The site asks a binder to satisfy two kinds of surface at once. Part of it is greasy, with leucine, isoleucine and phenylalanine side chains that reward close, well-shaped contact. Around and between these lie arginines, lysines, acids, a histidine and exposed backbone groups, which lose their water when covered and need charge or hydrogen bonds in return. The target is RNA 2',3'-cyclic phosphodiesterase from Alkalibaculum bacchi, and the binder is a 65-residue miniprotein. All structures here are computed, and each effect comes from comparing a prediction model's interface scores for two designs; nothing is measured, and whether any design really binds is unknown.

Target sequence: MRLFLGITFQEEILQEVGQTIHRLKKNSIKGNFTRKKNLHLTLAFLGEIDERQIIKIEEIMNSIDMNPFVIELDILGKFRSRGGDIYWIGFKESAQLQRLYEELSRKLRKNGFLLEDRPYTPHLTLGRKVILDEKIDIETLSKEIPNLQIEISEIHLIQSHRVDEVLTYTPIRIKLMQN

Starting binder sequence: ETVEERLERVLGELAAEFEAAGRPFYLARQPPVDPDGEPIDDPAAALYAVFDEETRRLYRVRPNV

In the starting model, three binder strands and a long loop make the interface. On the strands, A28, L47, A49 and L58 gather around the target's L114, F51 covers K110, N111 and G112, and R60 pairs with the target's D117. In the loop, V33 and P35 meet F45, F79 and R118 of the target, while D34, D36 and E38 face its arginines R2 and R128. This design is the first current lead.

Trial 1. The substitution is D36E, in the binder's loop. D36 forms a salt bridge with the target's R128, hydrogen-bonds to H123 and T125, and rests against T125 and R128. The change keeps the negative charge and lengthens the side chain.

The binder with D36E is predicted to underperform the current lead. The model doesn't settle on a reliable placement for E36, so its new contacts can't be read. A likely reason is that the longer acid fits less well where D36 meets several partners at once. D36 stays.

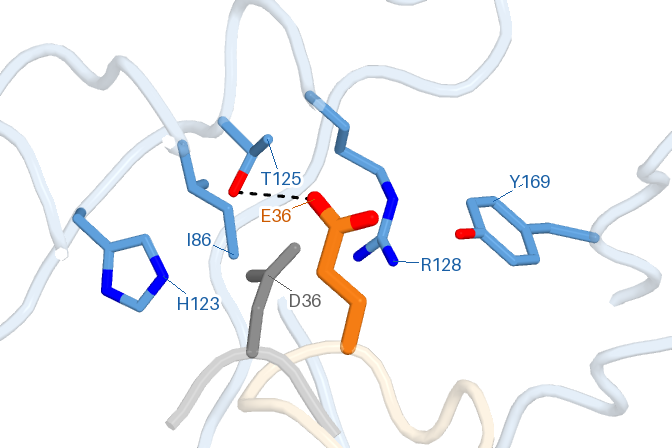
Close-up of D36E, with the old side chain in gray, the new one in orange, and the target's I86, H123, T125, R128 and Y169 in blue. Only one of the repeated predictions is pictured each time, with dashes for its possible hydrogen bonds; the description keeps to bonds found in a majority of the models.

Trial 2. The substitution is A28I, on the binder's first strand. A28 is a small residue lying against the target's L114, and isoleucine brings a larger, branched hydrophobic side chain to the same spot.

For this binder, A28I is predicted to hinder binding, and by a large margin. No dependable position emerges for I28. The added bulk, branched close to the backbone, may not fit the space that alanine leaves. The current lead is unchanged.

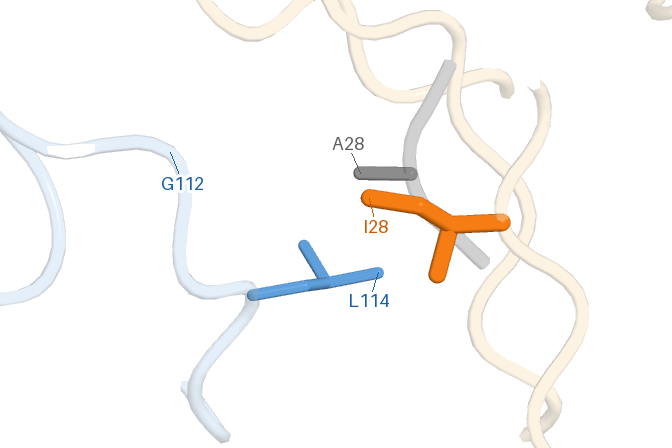
Close-up of A28I beside the target's G112 and L114.

Trial 3. The substitution is Y48R, on the second strand. Y48 has only a marginal contact with the target's L114. Arginine replaces its aromatic ring with a long, positively charged chain.

Entry type: variant. Change: Y48R. Predicted verdict: strongly destabilizing for binding. The modelled placement of R48 is too uncertain to interpret. The drop is larger than Y48's slight contact would suggest; one possible reason is that a charged group gains nothing from a greasy neighbor such as L114. Y48 is kept.

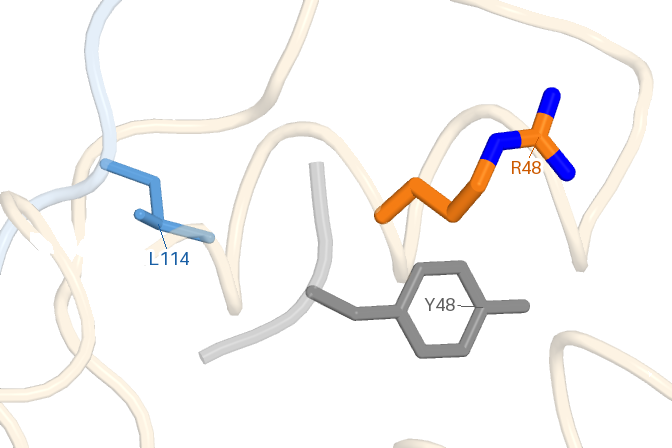
Close-up of Y48R, the variant laid onto the earlier design's pose, with the target's L114.

Trial 4. The substitution is E38Q, in the loop. E38 forms a salt bridge with the target's R2 and lies along R128. Glutamine is nearly the same size but carries no charge.

E38Q — predicted call: no real difference. Q38 still lies along R128, but the salt bridge with R2 is gone. Elsewhere, the binder's Q30 gains a hydrogen bond to the backbone of G47 and P39 now touches R2, while Y26 trades its hydrogen bond with Q53 for simple contact and F51 loses K110. The charge at position 38 seems to contribute little overall, perhaps because these small shifts offset its loss. E38 remains in the current lead.

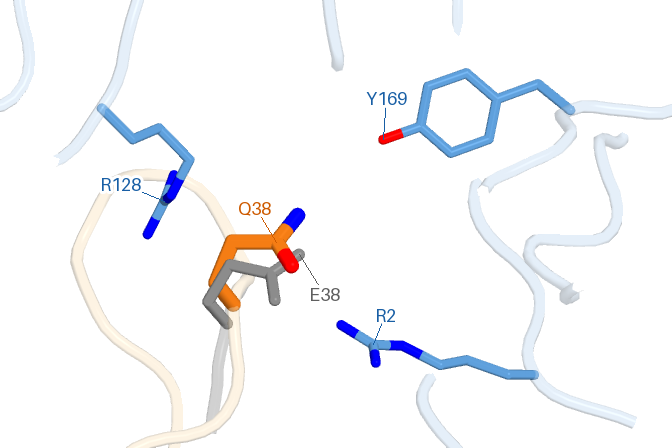
Close-up of E38Q with the target's R2, R128 and Y169.

Trial 5. The substitution is Q30D, on the first strand. The side chain of Q30 hydrogen-bonds to the target's backbone at L46 and L114. Aspartate is shorter and replaces the neutral amide with a negative charge.

The binder with Q30D is predicted to underperform the current lead by a wide margin. D30 has no trustworthy placement in the model. The shorter, charged group probably can't replace the amide's hydrogen bonds to two separate stretches of backbone. Q30 stays.

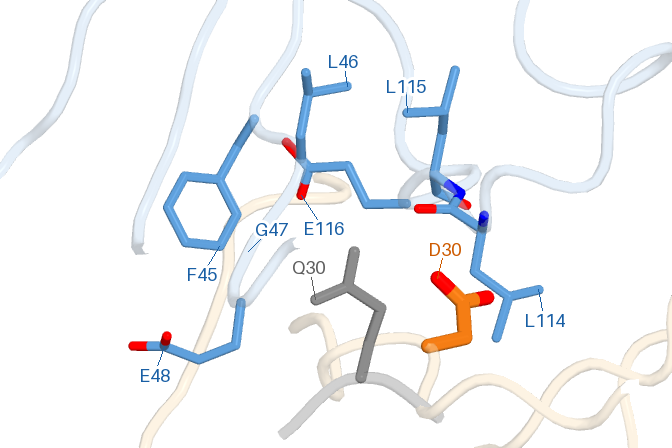
Close-up of Q30D, the variant laid onto the earlier design's pose, with the target's F45, L46, G47, E48, L114, L115 and E116.

Trial 6. The substitution is V33F, in the loop. V33 rests against the target's F45, and its backbone hydrogen-bonds to R118. Phenylalanine offers a larger, aromatic surface.

For this binder, V33F is predicted to be binding-neutral, or close to it. F33 keeps both interactions, the contact with F45 and the backbone hydrogen bond to R118, and adds no new partner. The extra surface apparently finds little more to cover. The current lead keeps V33.

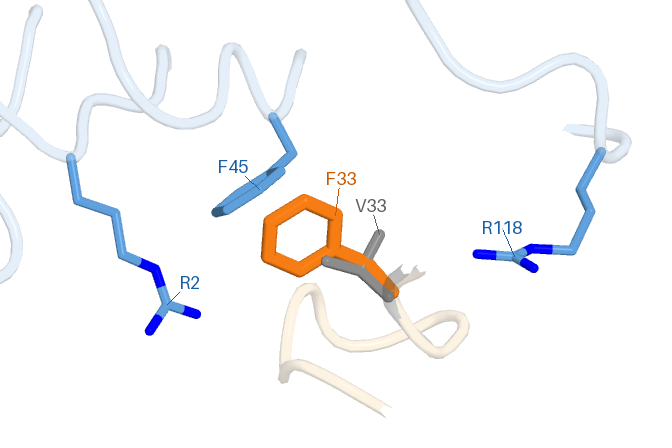
Close-up of V33F with the target's R2, F45 and R118.

Trial 7. The substitution is D36Q, returning to the loop residue that meets H123, T125 and R128 of the target. Glutamine can still hydrogen-bond, but it is longer than aspartate and has no charge to pair with R128.

Entry type: variant. Change: D36Q. Predicted verdict: strongly destabilizing for binding. As with E36, the model gives Q36 no placement worth reading. Losing the negative charge beside an arginine is a plausible cause, though the added length may also matter. D36 is retained.

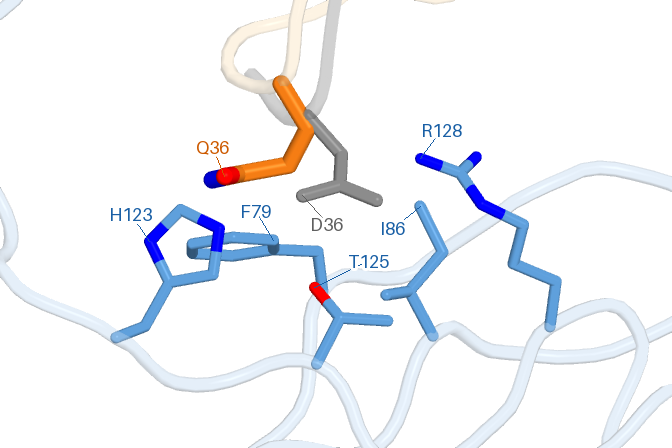
Close-up of D36Q, the variant laid onto the earlier design's pose, with the target's F79, I86, H123, T125 and R128.

Trial 8. The substitution is R29Q, on the first strand. R29 makes only slight contact with the target's L114. Glutamine is shorter and uncharged but still polar.

R29Q — predicted call: no real difference. Q29 keeps the same slight contact. Elsewhere, the binder's R60 reaches L114 and R62 forms a salt bridge with D117, while Y26 loses its hydrogen bond to Q53 and D34 its salt bridge with R128. With so little contact at position 29, the positive charge seems dispensable. The current lead keeps R29.

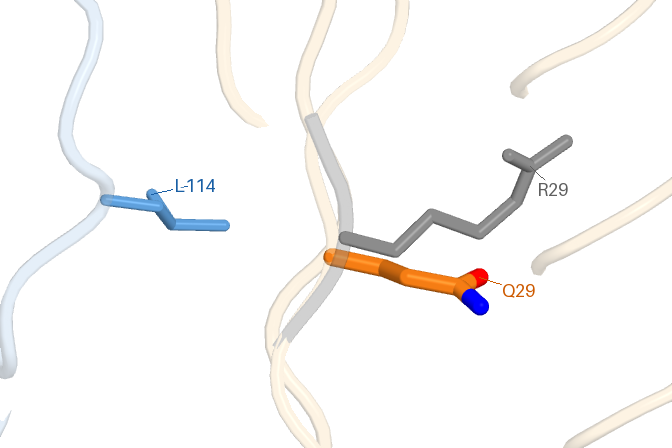
Close-up of R29Q with the target's L114.

Trial 9. The substitution is G37H, in the loop between D36 and E38. G37 has no side chain, and its only listed interaction is a backbone hydrogen bond to the target's R2. Histidine adds an aromatic ring that can also hydrogen-bond.

The binder with G37H is predicted to outbind the current lead. H37 keeps the backbone hydrogen bond to R2, lies against T42 and F45, and hydrogen-bonds to E116. A side chain that is both aromatic and polar suits this mixed set of neighbors, which is the likely source of the gain. G37H is carried forward, and the design containing it becomes the current lead.

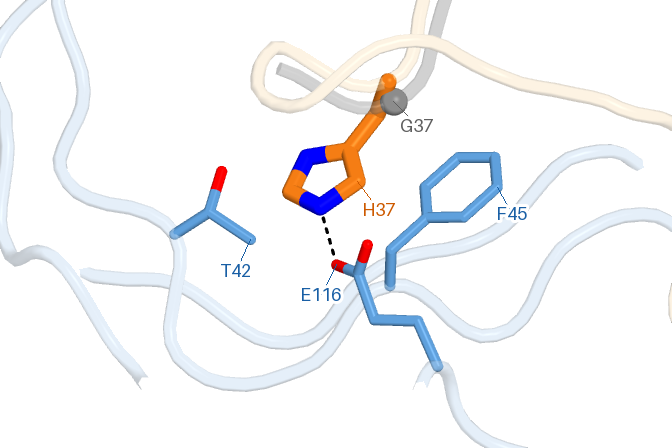
Close-up of G37H with the target's T42, F45 and E116.

Trial 10. The substitution is L58V, on the third strand. In the new lead, L58 lies against the target's G112 and L114. Valine is also hydrophobic but smaller.

For this binder, L58V is predicted to hinder binding. V58 keeps only a trace of contact with L114. Y26 now rests against Q53 and the binder's E53 pairs with the target's K56, but R60 loses its salt bridge with D117. The shorter side chain probably leaves the leucine surface less well covered. L58 stays.

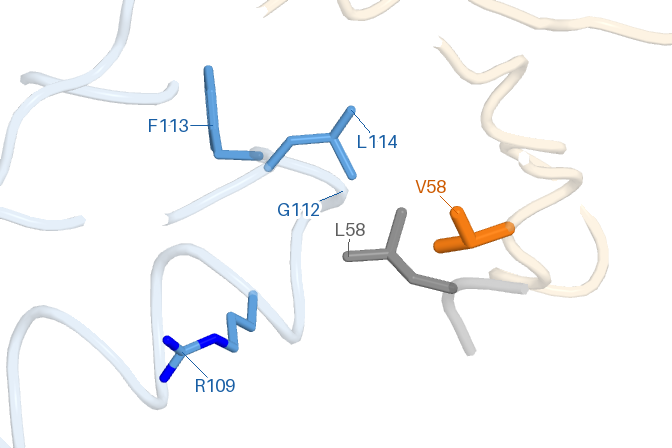
Close-up of L58V with the target's R109, G112, F113 and L114.

Trial 11. The substitution is D36E again, this time with H37 next door. In this lead, D36 touches I86, T125 and R128, hydrogen-bonds to H123 and T125, and forms its salt bridge with R128.

Entry type: variant. Change: D36E. Predicted verdict: strongly destabilizing for binding. Here E36 can be placed, and it keeps the contacts and both hydrogen bonds but not the salt bridge. H37 also loses T42, and L58 loses G112. The extra length appears to cost the charge pairing even though the charge itself is still present. D36 stays in the current lead.

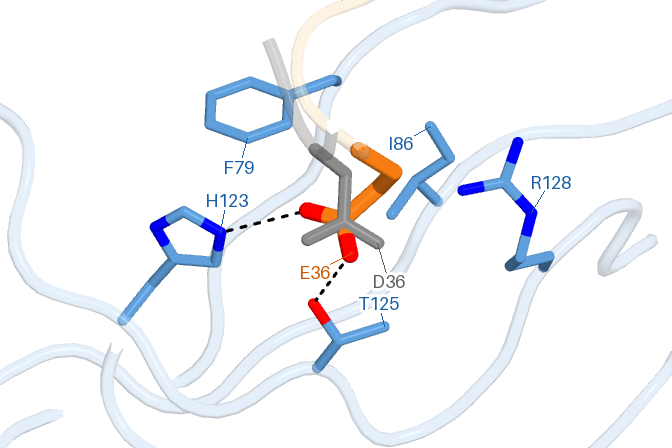
Close-up of D36E in the design carrying H37, with the target's F79, I86, H123, T125 and R128.

Trial 12. The substitution is Y48K, on the second strand, where tyrosine only skims the target's L114. Lysine is flexible and positively charged, with no aromatic ring.

Y48K — predicted call: far worse. The model offers no reliable view of K48. Arginine gave a similar result here, so a positive charge in place of the ring looks unfavorable, although the slight contact in the lead doesn't account for the size of the loss. Y48 is kept.

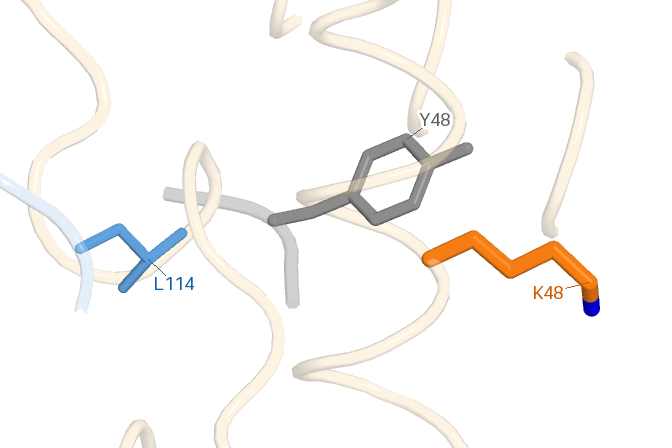
Close-up of Y48K, the variant laid onto the earlier design's pose, with the target's L114.

Trial 13. The substitution is L47I, on the second strand. L47 lies against the target's L114. Isoleucine has the same atoms arranged differently, with its branch nearer the backbone.

The binder with L47I is predicted to underperform the current lead. I47 still lies against L114, so the listed contacts don't explain the loss. A poorer match of shape is possible, since size and polarity hardly change. L47 remains.

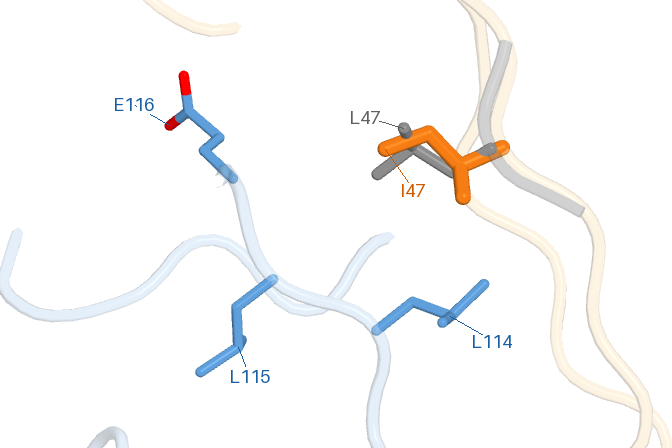
Close-up of L47I with the target's L114, L115 and E116.

Trial 14. The substitution is R29V, on the first strand. R29 has its slight contact with the target's L114, and valine is compact and hydrophobic.

For this binder, R29V is predicted to hinder binding. V29 touches L114 as lightly as R29 does, so the contacts again give no explanation. Glutamine was tolerated here in the earlier lead, which hints that position 29 prefers a polar side chain. R29 stays.

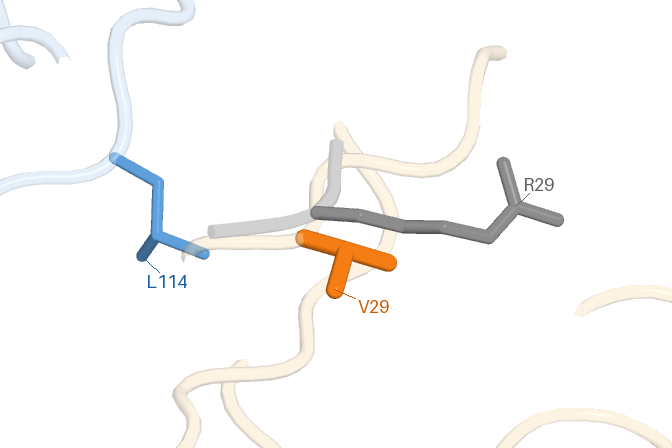
Close-up of R29V with the target's L114.

Trial 15. The substitution is Y26R, on the first strand. In the current lead, the side chain of Y26 hydrogen-bonds to the target's backbone at N111 and G112 and rests against G112. Arginine gives up the ring for a longer, positively charged chain.

Entry type: variant. Change: Y26R. Predicted verdict: stabilizing for binding. R26 keeps a hydrogen bond to the backbone of N111 but loses both interactions with G112. The contact list shrinks while the prediction improves, so it doesn't explain the gain. Y26R is carried forward, and the current lead now holds R26 and H37.

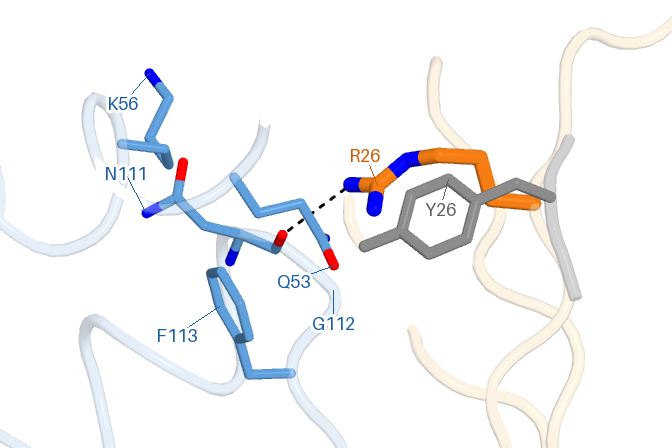
Close-up of Y26R with the target's Q53, K56, N111, G112 and F113.

Trial 16. The substitution is A28L, on the first strand. A28 touches the target's L114. Leucine is much larger, and unlike isoleucine it branches farther from the backbone.

A28L — predicted call: better. L28 lies against both G112 and L114. Q30 shifts as well, touching G47 and hydrogen-bonding to the backbone of E48 while giving up its hydrogen bond to the backbone of L114, and L58 loses its contact with L114. The added greasy surface over L114 is the likely benefit. A28L is carried forward, joining R26 and H37 in the current lead.

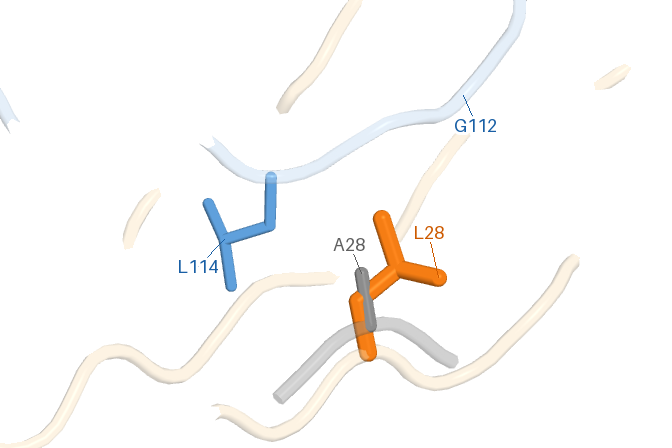
Close-up of A28L with the target's G112 and L114.

Trial 17. The substitution is P39L, at the end of the contacting loop. P39 has a faint contact with the target's R2. Leucine is hydrophobic too, but it lacks proline's ring and lets the backbone flex more.

The binder with P39L is predicted to underperform the current lead. L39 has no lasting contact with the target, although L47 gains one with E116. Extra freedom in the loop may be part of the cost. P39 stays.

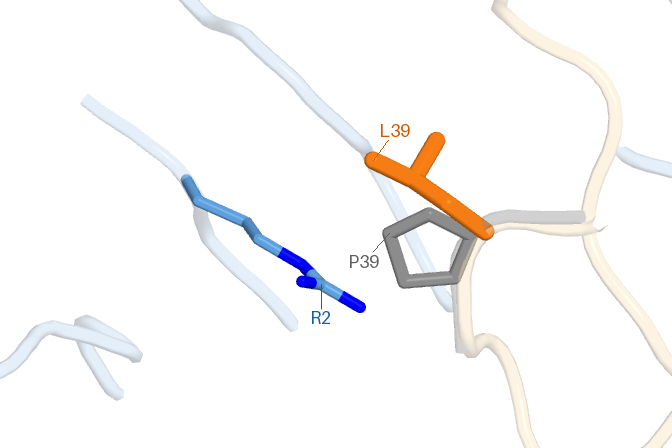
Close-up of P39L with the target's R2.

The overall best is therefore the starting design with Y26R/A28L/G37H, predicted to be far better than the start, with a confidently modelled interface.

Final binder sequence: ETVEERLERVLGELAAEFEAAGRPFRLLRQPPVDPDHEPIDDPAAALYAVFDEETRRLYRVRPNV

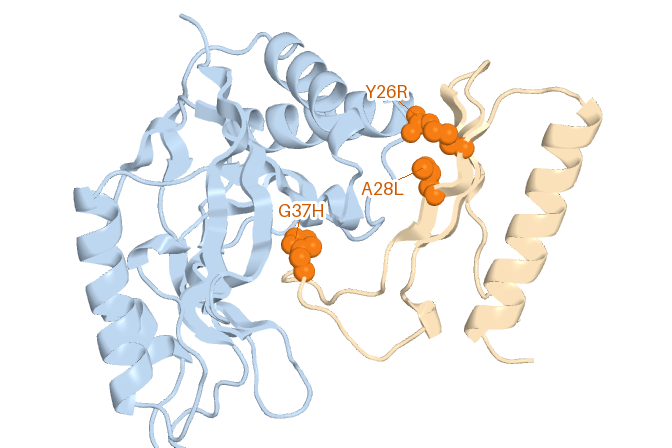
The whole final complex, with the target in pale blue, the binder in pale orange, and the side chains that differ from the start shown as orange spheres.

Taken together, the predictions favor a binder that answers each part of this site in kind. Around the target's L114, they favor leucine at 28, 47 and 58. Isoleucine at 47 and valine at 58 both cost predicted binding, and so did isoleucine at 28, though it was tried in an earlier lead than leucine was. Beside H123, T125 and R128, position 36 calls for a short acid: glutamate is too long in either lead, and glutamine, which is also longer, lacks the charge. At 30, glutamine's neutral amide suits the exposed backbone, and aspartate doesn't replace it. At 37, histidine serves T42, F45 and E116 together, where glycine has no side chain to offer.

Other preferences are clearer than their causes. Arginine is favored over tyrosine at 26, tyrosine over arginine or lysine at 48, and proline over leucine at 39. Position 29 accepts arginine or glutamine but not valine. Positions 33 and 38 look forgiving, at least for the single change tried at each. F51, P35 and R60 also touch the target in the final model, against K110 to G112, against F79 and R118, and with D117 respectively, but none was varied, so their importance is only inferred. The things to avoid are a misplaced or missing charge near R128, positive charge at 48, and hydrophobic swaps at the L114 patch that ignore side-chain shape.